# Notebook: a 72-residue minibinder against a DUF4398 domain-containing protein

The target was a DUF4398 domain-containing protein from *Thiohalomonas denitrificans*.

Target sequence: MSGKIVRTATAVAAGLLLTACASTSIPPPTNAVGDAEQALNQAQQAQASQLAAFEFTKAQRKLNQARKLARSDSETERLNARRLAEQAAVDARLAEARARLADTQNRYEQMQDTVESLRQETGLSNGNSGETR

Starting binder sequence: MYKDREFKDEEDDKEYIEENLKEVLKKAKEKGYSYSVDEDGLMYTVRKGDKIVFVIQDPEDIGELLRKVEND

In silico complex, binder last:
Amino acid sequence: MSGKIVRTATAVAAGLLLTACASTSIPPPTNAVGDAEQALNQAQQAQASQLAAFEFTKAQRKLNQARKLARSDSETERLNARRLAEQAAVDARLAEARARLADTQNRYEQMQDTVESLRQETGLSNGNSGETR
Amino acid sequence: MYKDREFKDEEDDKEYIEENLKEVLKKAKEKGYSYSVDEDGLMYTVRKGDKIVFVIQDPEDIGELLRKVEND
């Protein structure tokens, strides 16, 4: 009894953690275009248009083409729309990750600059006081 | 640390795709496919007749186009 309950509960708990990271104000994607739109929105919220512009622009370009092909009467074009949208979602998630890394690196560099400034101000303050007094 | 070793940008991807895509596009033309490039020079659209059958923007798309062309 406990083994079956533990396996079921464990799988559900792991699934919930992953779902919580992906869910936002957009319904769960039933198609690839909707998923790509959500991923691009999340990347934009991370400032990827500035911090990871290469990947962000690639994702936008793919999504734009996917939207055009998704409206086609051609099954082949609609299949390519799905493929492009799936690729756009991947590029957008990469853009988000790179943007968050760049932001972390910028914050680290600002902290190092602050430490250097405080060292210099402390030395200037001590030196000036020692000379006059 | 070697910062200039890991740079990747739009121009690197474009150059890689152009170098590796030429052979595949030549084979595709021999089998009756056509292609066009978007205004930015970054997206290749492959057609058979007036229908789009494949779109290329990433390096991995080249292998898939090659497979499609060889199976045709």

The starting binder lay along the target's helices, from Phe54 to Asp91, and touched Ser74 in a loop. This surface was rich in positive charge (Lys58, Arg61, Lys62, Arg83), with polar Gln65, Asn80 and Gln87, acidic Glu77 and Asp91, and apolar Leu84 between. The binder met it with acidic helix residues and with strand 3, residues 51 to 55.

Structures and outcomes alike were computed, not measured: models generated each interface, and scoring it gave the predicted effect on binding. "The template" means the best design so far; each mutant was built on it and replaced it only if predicted to be better.

## 1. Glu10, Val53 and Val55

This mutant carried tyrosine in place of Glu10, proline in place of Val53 and phenylalanine in place of Val55; the binder was now predicted to bind the target less readily. The template stayed. In it, Glu10 packed on the target's Phe54, Val53 on Thr76 and Val55 on Leu84, and the backbones of 53 and 55 hydrogen-bonded to Asn80 and Arg83. The mutant's modelled placement was too uncertain to compare contacts, so no single mutation could be blamed.

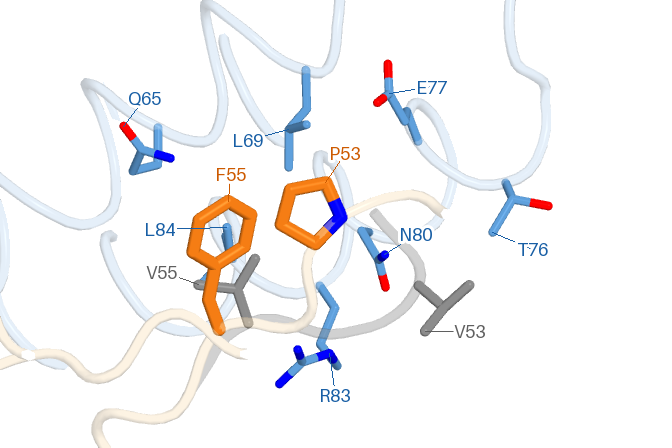
Phenylalanine in place of Val55 and proline in place of Val53, with the old side chains gray, the new ones orange and target residues, including Thr76, Asn80, Arg83 and Leu84, blue. The close-ups each come from a single predicted structure, whose polar contacts are dashed; only those that persist from model to model count as bonds in the text.

## 2. Asp58

Next came phenylalanine in place of Asp58, a mutation predicted to worsen binding. The template stayed. Its Asp58, in a loop, formed salt bridges with the target's Lys58 and Lys62, although it also sat near the like-charged Asp91. The mutant gave no dependable pose, but phenylalanine has no charge to offer two lysines, which probably counted against it.

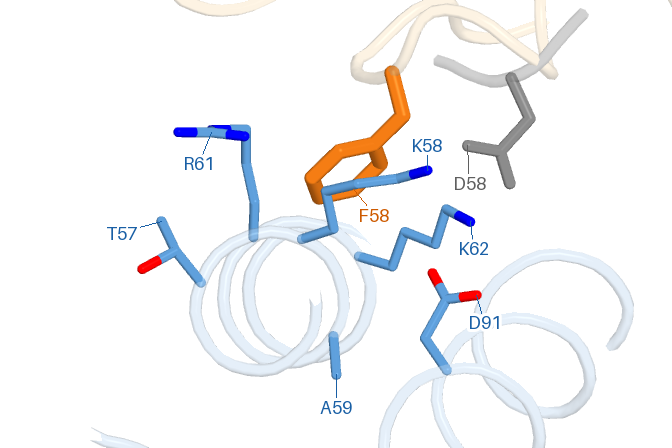
Phenylalanine in place of Asp58, laid onto the earlier design's pose, near target residues Lys58, Lys62 and Asp91.

## 3. Glu10

Of the two, the template and the mutant with leucine in place of Glu10, the better predicted binder was neither. The template stayed. Glu10, on helix 1, had packed on the target's Phe54, and leucine did the same. An apolar side chain suits an aromatic neighbor, which may be why losing the charge cost nothing noticeable.

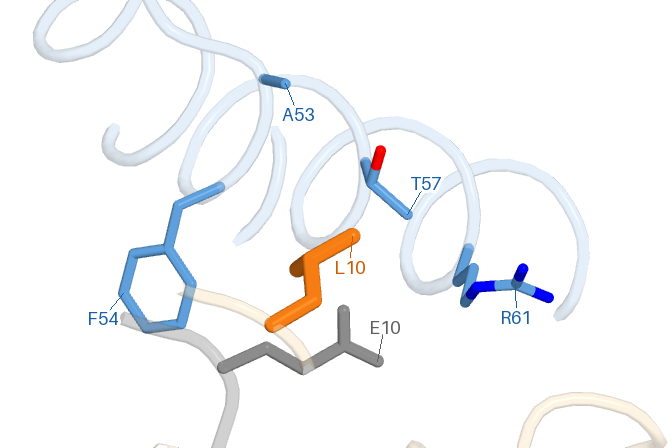
Leucine in place of Glu10, near target residues Phe54, Thr57 and Arg61.

## 4. Phe54

With leucine in place of the binder's own Phe54, the mutant was predicted to bind the target about as before. The template stayed. Phe54, on strand 3, had packed on the target's Arg83; the smaller leucine made only slight contact with Asn80 and Arg83. The lost packing apparently mattered little.

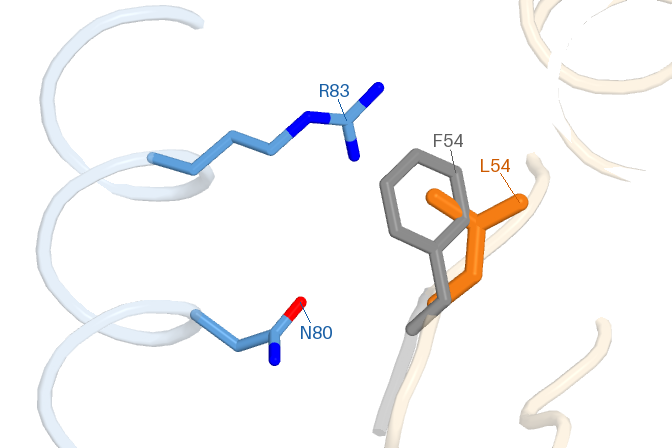
Leucine in place of the binder's Phe54, near target residues Asn80 and Arg83.

## 5. Asp13 and Gln57

Histidine in place of Asp13 was combined with threonine in place of Gln57, a pair predicted to improve binding. This mutant became the template. Asp13 had packed on the target's Phe54 and paired with Lys58; histidine gave up the salt bridge but packed on both. Gln57 had hydrogen-bonded to the backbone of Lys58 and packed on Arg61 and Lys62, while threonine kept only the packing on Lys62. The binder's unchanged Glu6 also gained a salt bridge with Arg98, an attraction of opposite charges that may have helped. The two mutations were not separated.

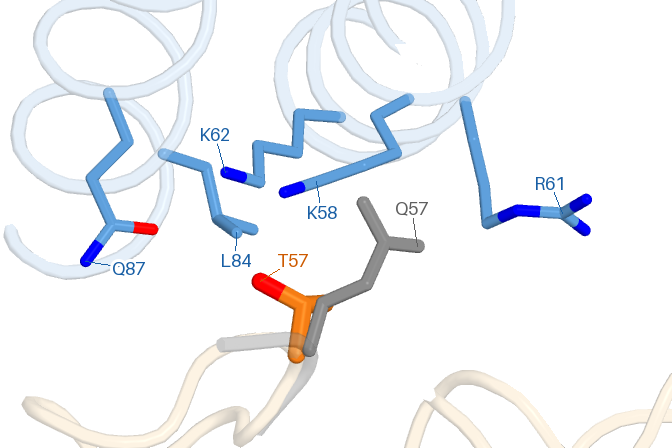
Threonine in place of Gln57, near target residues Lys58, Arg61 and Lys62.

## 6. Asp4, Phe54 and Glu60

Here proline replaced Asp4, leucine replaced Phe54 and glutamine replaced Glu60. Of the template and this mutant, the better predicted binder was the mutant, and it became the template. Asp4 had made no steady contact; Pro4 packed on the target's Val90 and Leu94, a plausible apolar match. Tyr2 now hydrogen-bonded to Lys62 and packed on Gln87 and Val90. Leu54 again touched Asn80 and Arg83 lightly, Gln60 lost a faint contact with Gln87, and Val53 no longer packed on Thr76. Leucine at 54 had been neutral alone in the starting design, but the gain could not be assigned to any one change.

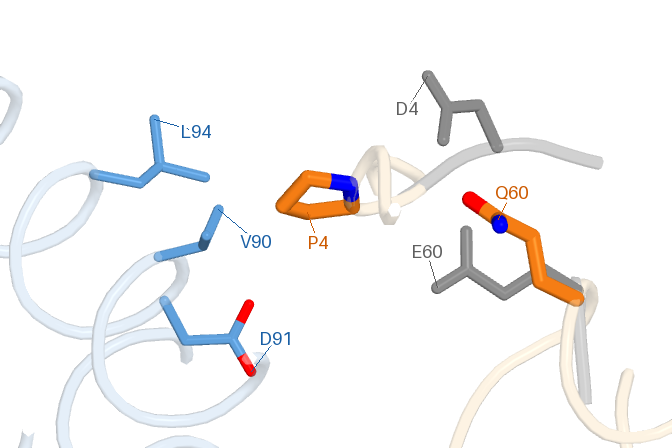
Proline in place of Asp4 and glutamine in place of Glu60, with the old binder laid onto the new pose, near target residues Val90, Asp91 and Leu94.

## 7. Val53 and Leu54

Given leucine in place of Val53 and aspartate in place of Leu54, the binder was predicted to bind the target far less readily. The template stayed. Its Val53 backbone had hydrogen-bonded to Asn80, and Leu54 had lightly touched Asn80 and Arg83. The mutant could not be placed reliably, and the old contacts did not explain so large a loss.

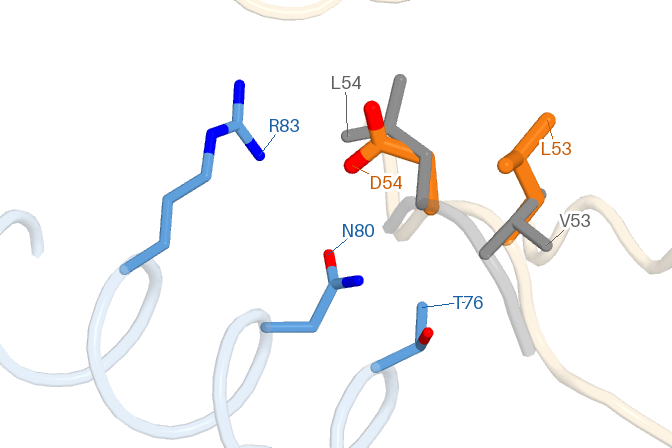
Leucine in place of Val53 and aspartate in place of Leu54, laid onto the earlier design's pose, near target residues Thr76, Asn80 and Arg83.

## 8. Ile52

Asparagine in place of Ile52 was a mutation predicted to leave binding nearly unchanged. The template stayed. Ile52 had packed on the target's Glu77 and hydrogen-bonded to it through its backbone. Asn52 kept both contacts, packed on Leu69 and added side-chain and backbone hydrogen bonds to Asn80. Meanwhile, the backbones of Val53 and Val55 lost theirs to Asn80 and Arg83. Gains and losses may simply have offset each other.

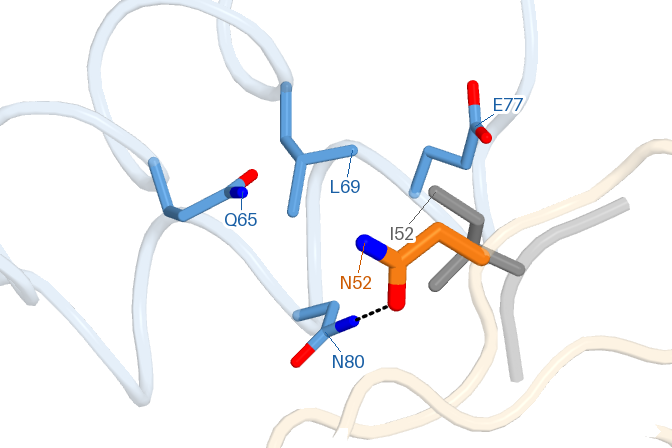
Asparagine in place of Ile52, near target residues Gln65, Leu69, Glu77 and Asn80.

## 9. Tyr2 and Lys51

The next mutant had histidine in place of Tyr2 and serine in place of Lys51. Of the two, the better predicted binder was the template, by a wide margin, and it stayed. Tyr2 had hydrogen-bonded to the target's Lys62 and Asp91 and packed on Gln87, Val90 and Asp91; Lys51 had packed on Ser74. Neither replacement kept a steady contact, and Pro4 also lost Val90 and Leu94. Both new side chains are smaller, which may have shortened their reach, but their effects were not separated.

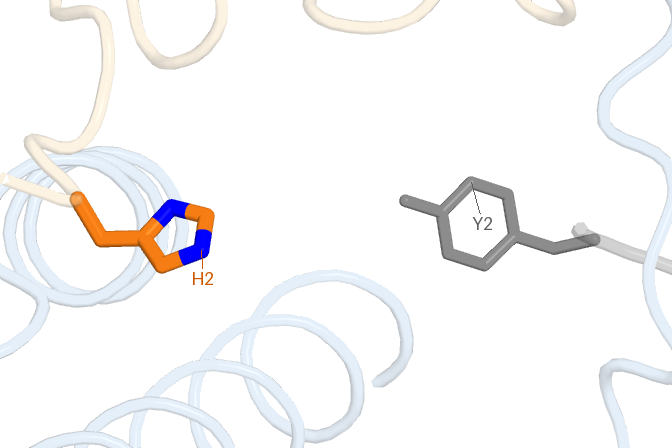
Histidine in place of Tyr2, with the old binder laid onto the new pose and no target residue close enough to be drawn.

## 10. Asp9 and Lys51

Carrying leucine in place of Asp9 and asparagine in place of Lys51, the binder was predicted to bind the target far less readily. The template stayed. Its Asp9 had only grazed the target's Phe54, while Lys51 had packed on Ser74. No trustworthy pose emerged, so the contacts left the size of the drop unexplained.

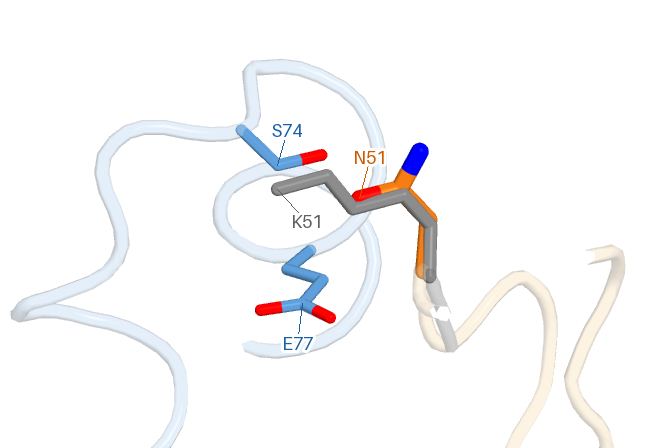
Asparagine in place of Lys51, laid onto the earlier design's pose, near target residues Ser74 and Glu77.

## 11. Glu6, Met43 and Thr57

Aspartate in place of both Glu6 and Met43, with serine in place of Thr57, made a combination predicted to worsen binding greatly. The template stayed. Glu6 had paired with the target's Arg98, and the shorter Asp6 lost it. Met43 had packed on Arg61 and Gln65, and Thr57 on Lys62; their replacements made only slight contacts. Tyr2 also lost Lys62, Gln87 and Val90. Smaller side chains may have weakened the fit, though no one mutation could be singled out.

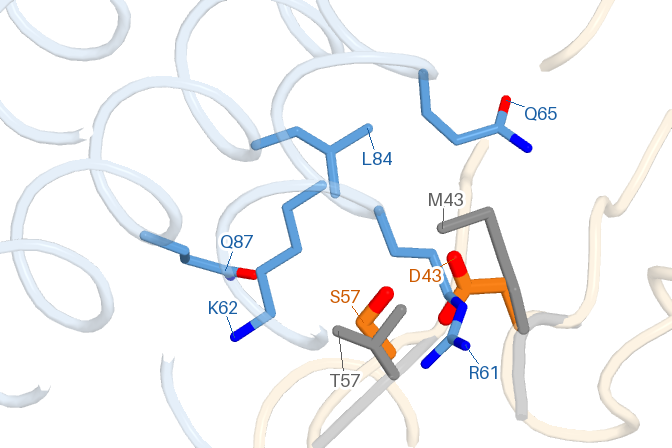
Aspartate in place of Met43 and serine in place of Thr57, near target residues Arg61, Lys62, Gln65 and Gln87.

## 12. Ile52

Of the template and the mutant with glutamate in place of Ile52, the better predicted binder was the template, by far, and it stayed. Glu52 hydrogen-bonded to the target's Gln65, packed on Leu69 and kept the backbone bond to Glu77, but lost the packing there. Glu10's salt bridge with Arg61 disappeared too. A negative charge near Glu77 was a likely penalty; uncharged asparagine had been tolerated here.

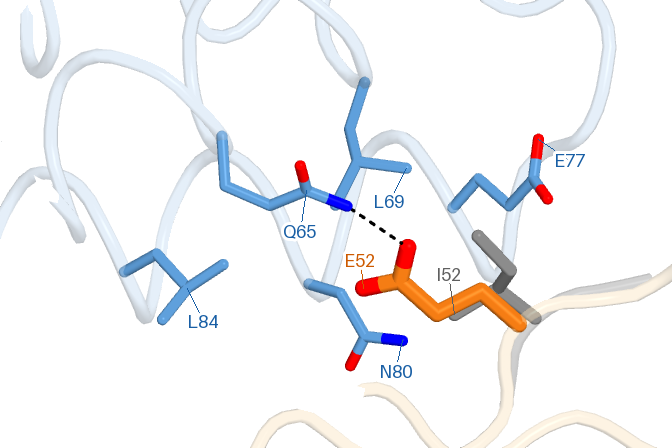
Glutamate in place of Ile52, near target residues Gln65, Leu69, Glu77 and Asn80.

## 13. Glu10, Val53 and Val55

The first triple mutation was repeated in the newer template: tyrosine in place of Glu10, proline in place of Val53 and phenylalanine in place of Val55. The binder was now predicted to bind the target far less readily, and the template stayed. Tyr10 kept its packing on the target's Phe54 but lost the salt bridge with Arg61. Pro53 kept its backbone bond to Asn80. Phe55 packed on Leu69, Asn80 and Leu84, but its backbone bonds to Asn80 and Arg83 were gone. Phenylalanine's bulk may have disturbed the strand, although the three changes remained entangled.

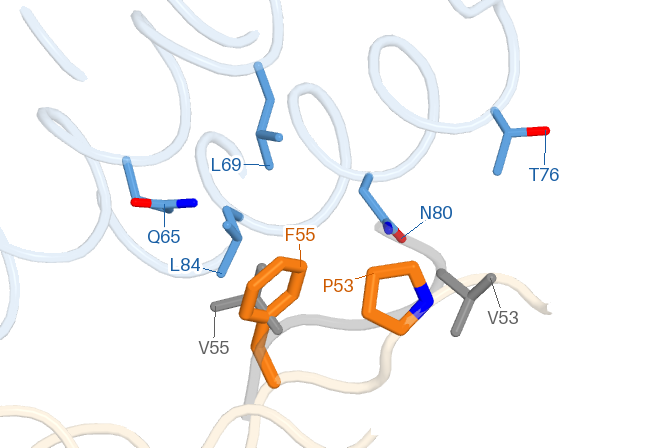
Phenylalanine in place of Val55 and proline in place of Val53 in the newer template, near target residues Leu69, Thr76, Asn80 and Leu84.

## 14. His13, Leu42 and Leu54

Phenylalanine in place of His13 was joined by valine in place of both Leu42 and Leu54, a set predicted to worsen binding greatly. The template stayed. Phe13 still packed on the target's Phe54 and Lys58, and Val42 on Arg61. Val54 kept only a faint touch on Asn80, while Lys51 lost Ser74 and the backbones of Val53 and Val55 lost Asn80. The contacts at the mutated positions did not account for the size of the drop.

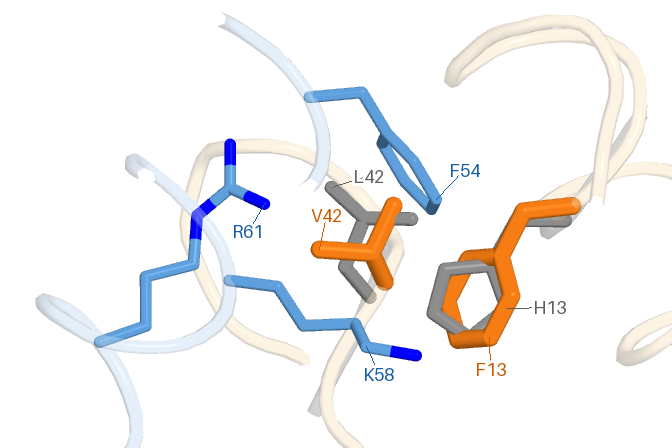
Phenylalanine in place of His13 and valine in place of Leu42, near target residues Phe54, Lys58 and Arg61.

## 15. Phe7, Met43 and Asp61

This mutant had asparagine in place of both Phe7 and Met43, and glutamate in place of Asp61. Of the two, the better predicted binder was again the template, by a wide margin. Phe7 had packed on the target's Phe54, Met43 on Arg61 and Gln65, and Asp61 had paired with Arg83 and hydrogen-bonded to Gln87. The mutant's pose was unreliable. Swapping two apolar side chains for polar ones may have cost packing, but the mutations were not tested apart.

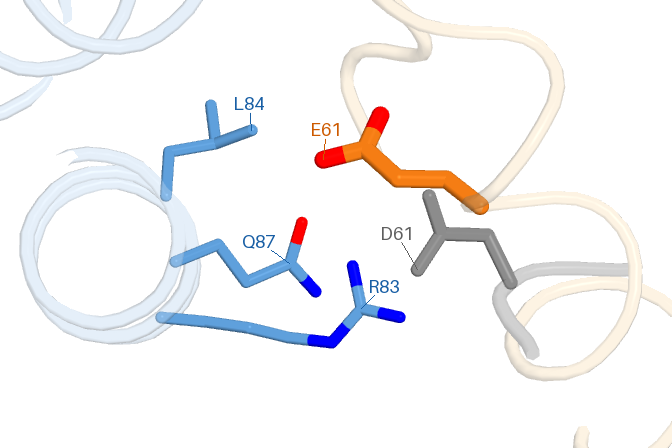
Glutamate in place of Asp61, laid onto the earlier design's pose, near target residues Arg83, Leu84 and Gln87.

## 16. Val55

With serine in place of Val55, the binder was predicted to bind the target far more readily, and this mutant became the template. Val55 had packed on the target's Gln65 and Leu84, with backbone bonds to Asn80 and Arg83. Ser55 hydrogen-bonded to Gln65 and Asn80 through its side chain, still packed on Leu84 and kept the backbone bond to Asn80, though not to Arg83. Leu42 gained packing on Phe54, Thr57 and Lys58, while Phe7 lost Phe54 and Glu10 lost Arg61. A small polar side chain probably suited the polar pair Gln65 and Asn80.

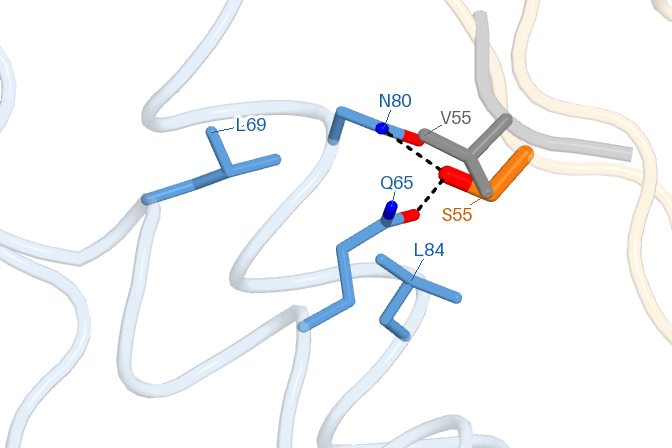
Serine in place of Val55, near target residues Gln65, Leu69, Asn80 and Leu84.

## The final design

The serine mutant was the overall best, predicted to bind far better than the starting design. It differed from the start by Pro4, His13, Leu54, Ser55, Thr57 and Gln60.

Final binder sequence: MYKPREFKDEEDHKEYIEENLKEVLKKAKEKGYSYSVDEDGLMYTVRKGDKIVLSITDPQDIGELLRKVEND

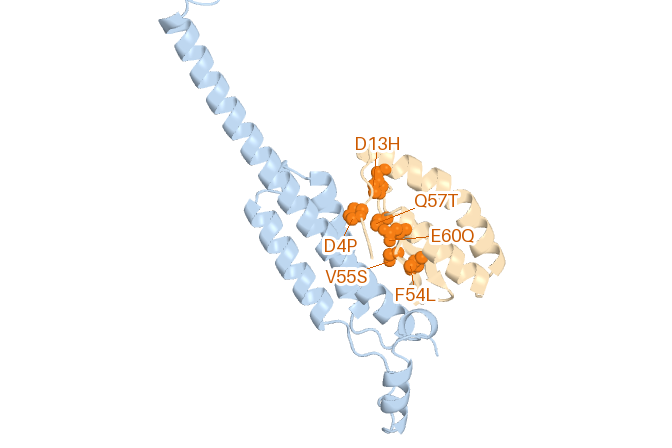
The whole final complex, with the target pale blue, the binder pale orange and the side chains that differ from the start shown as orange spheres.

## What this target wants from a binder

The predictions favored a small polar side chain at binder position 55, facing the target's Gln65 and Asn80. Serine there was the clearest single gain; phenylalanine appeared only in losing triple mutants. At 52, isoleucine or asparagine served about equally, but glutamate beside Glu77 was best avoided.

The target's basic residues favored acidic partners. Asp58 faced Lys58 and Lys62, and replacing it with phenylalanine alone was unfavorable. Glu6 with Arg98, and Asp61 with Arg83, looked worth keeping, though they were changed only in combinations.

Near the target's Phe54, position 10 accepted glutamate or leucine, and histidine at 13 belonged to a winning pair. Apolar Pro4 beside Val90 and Leu94, and Tyr2 reaching Lys62 and Asp91, were also favored, with less certainty. Lys51 and Met43 each lost ground whenever replaced, but always alongside other mutations, so keeping them is the cautious choice. At 54, leucine matched phenylalanine, while aspartate and valine appeared only in losing combinations.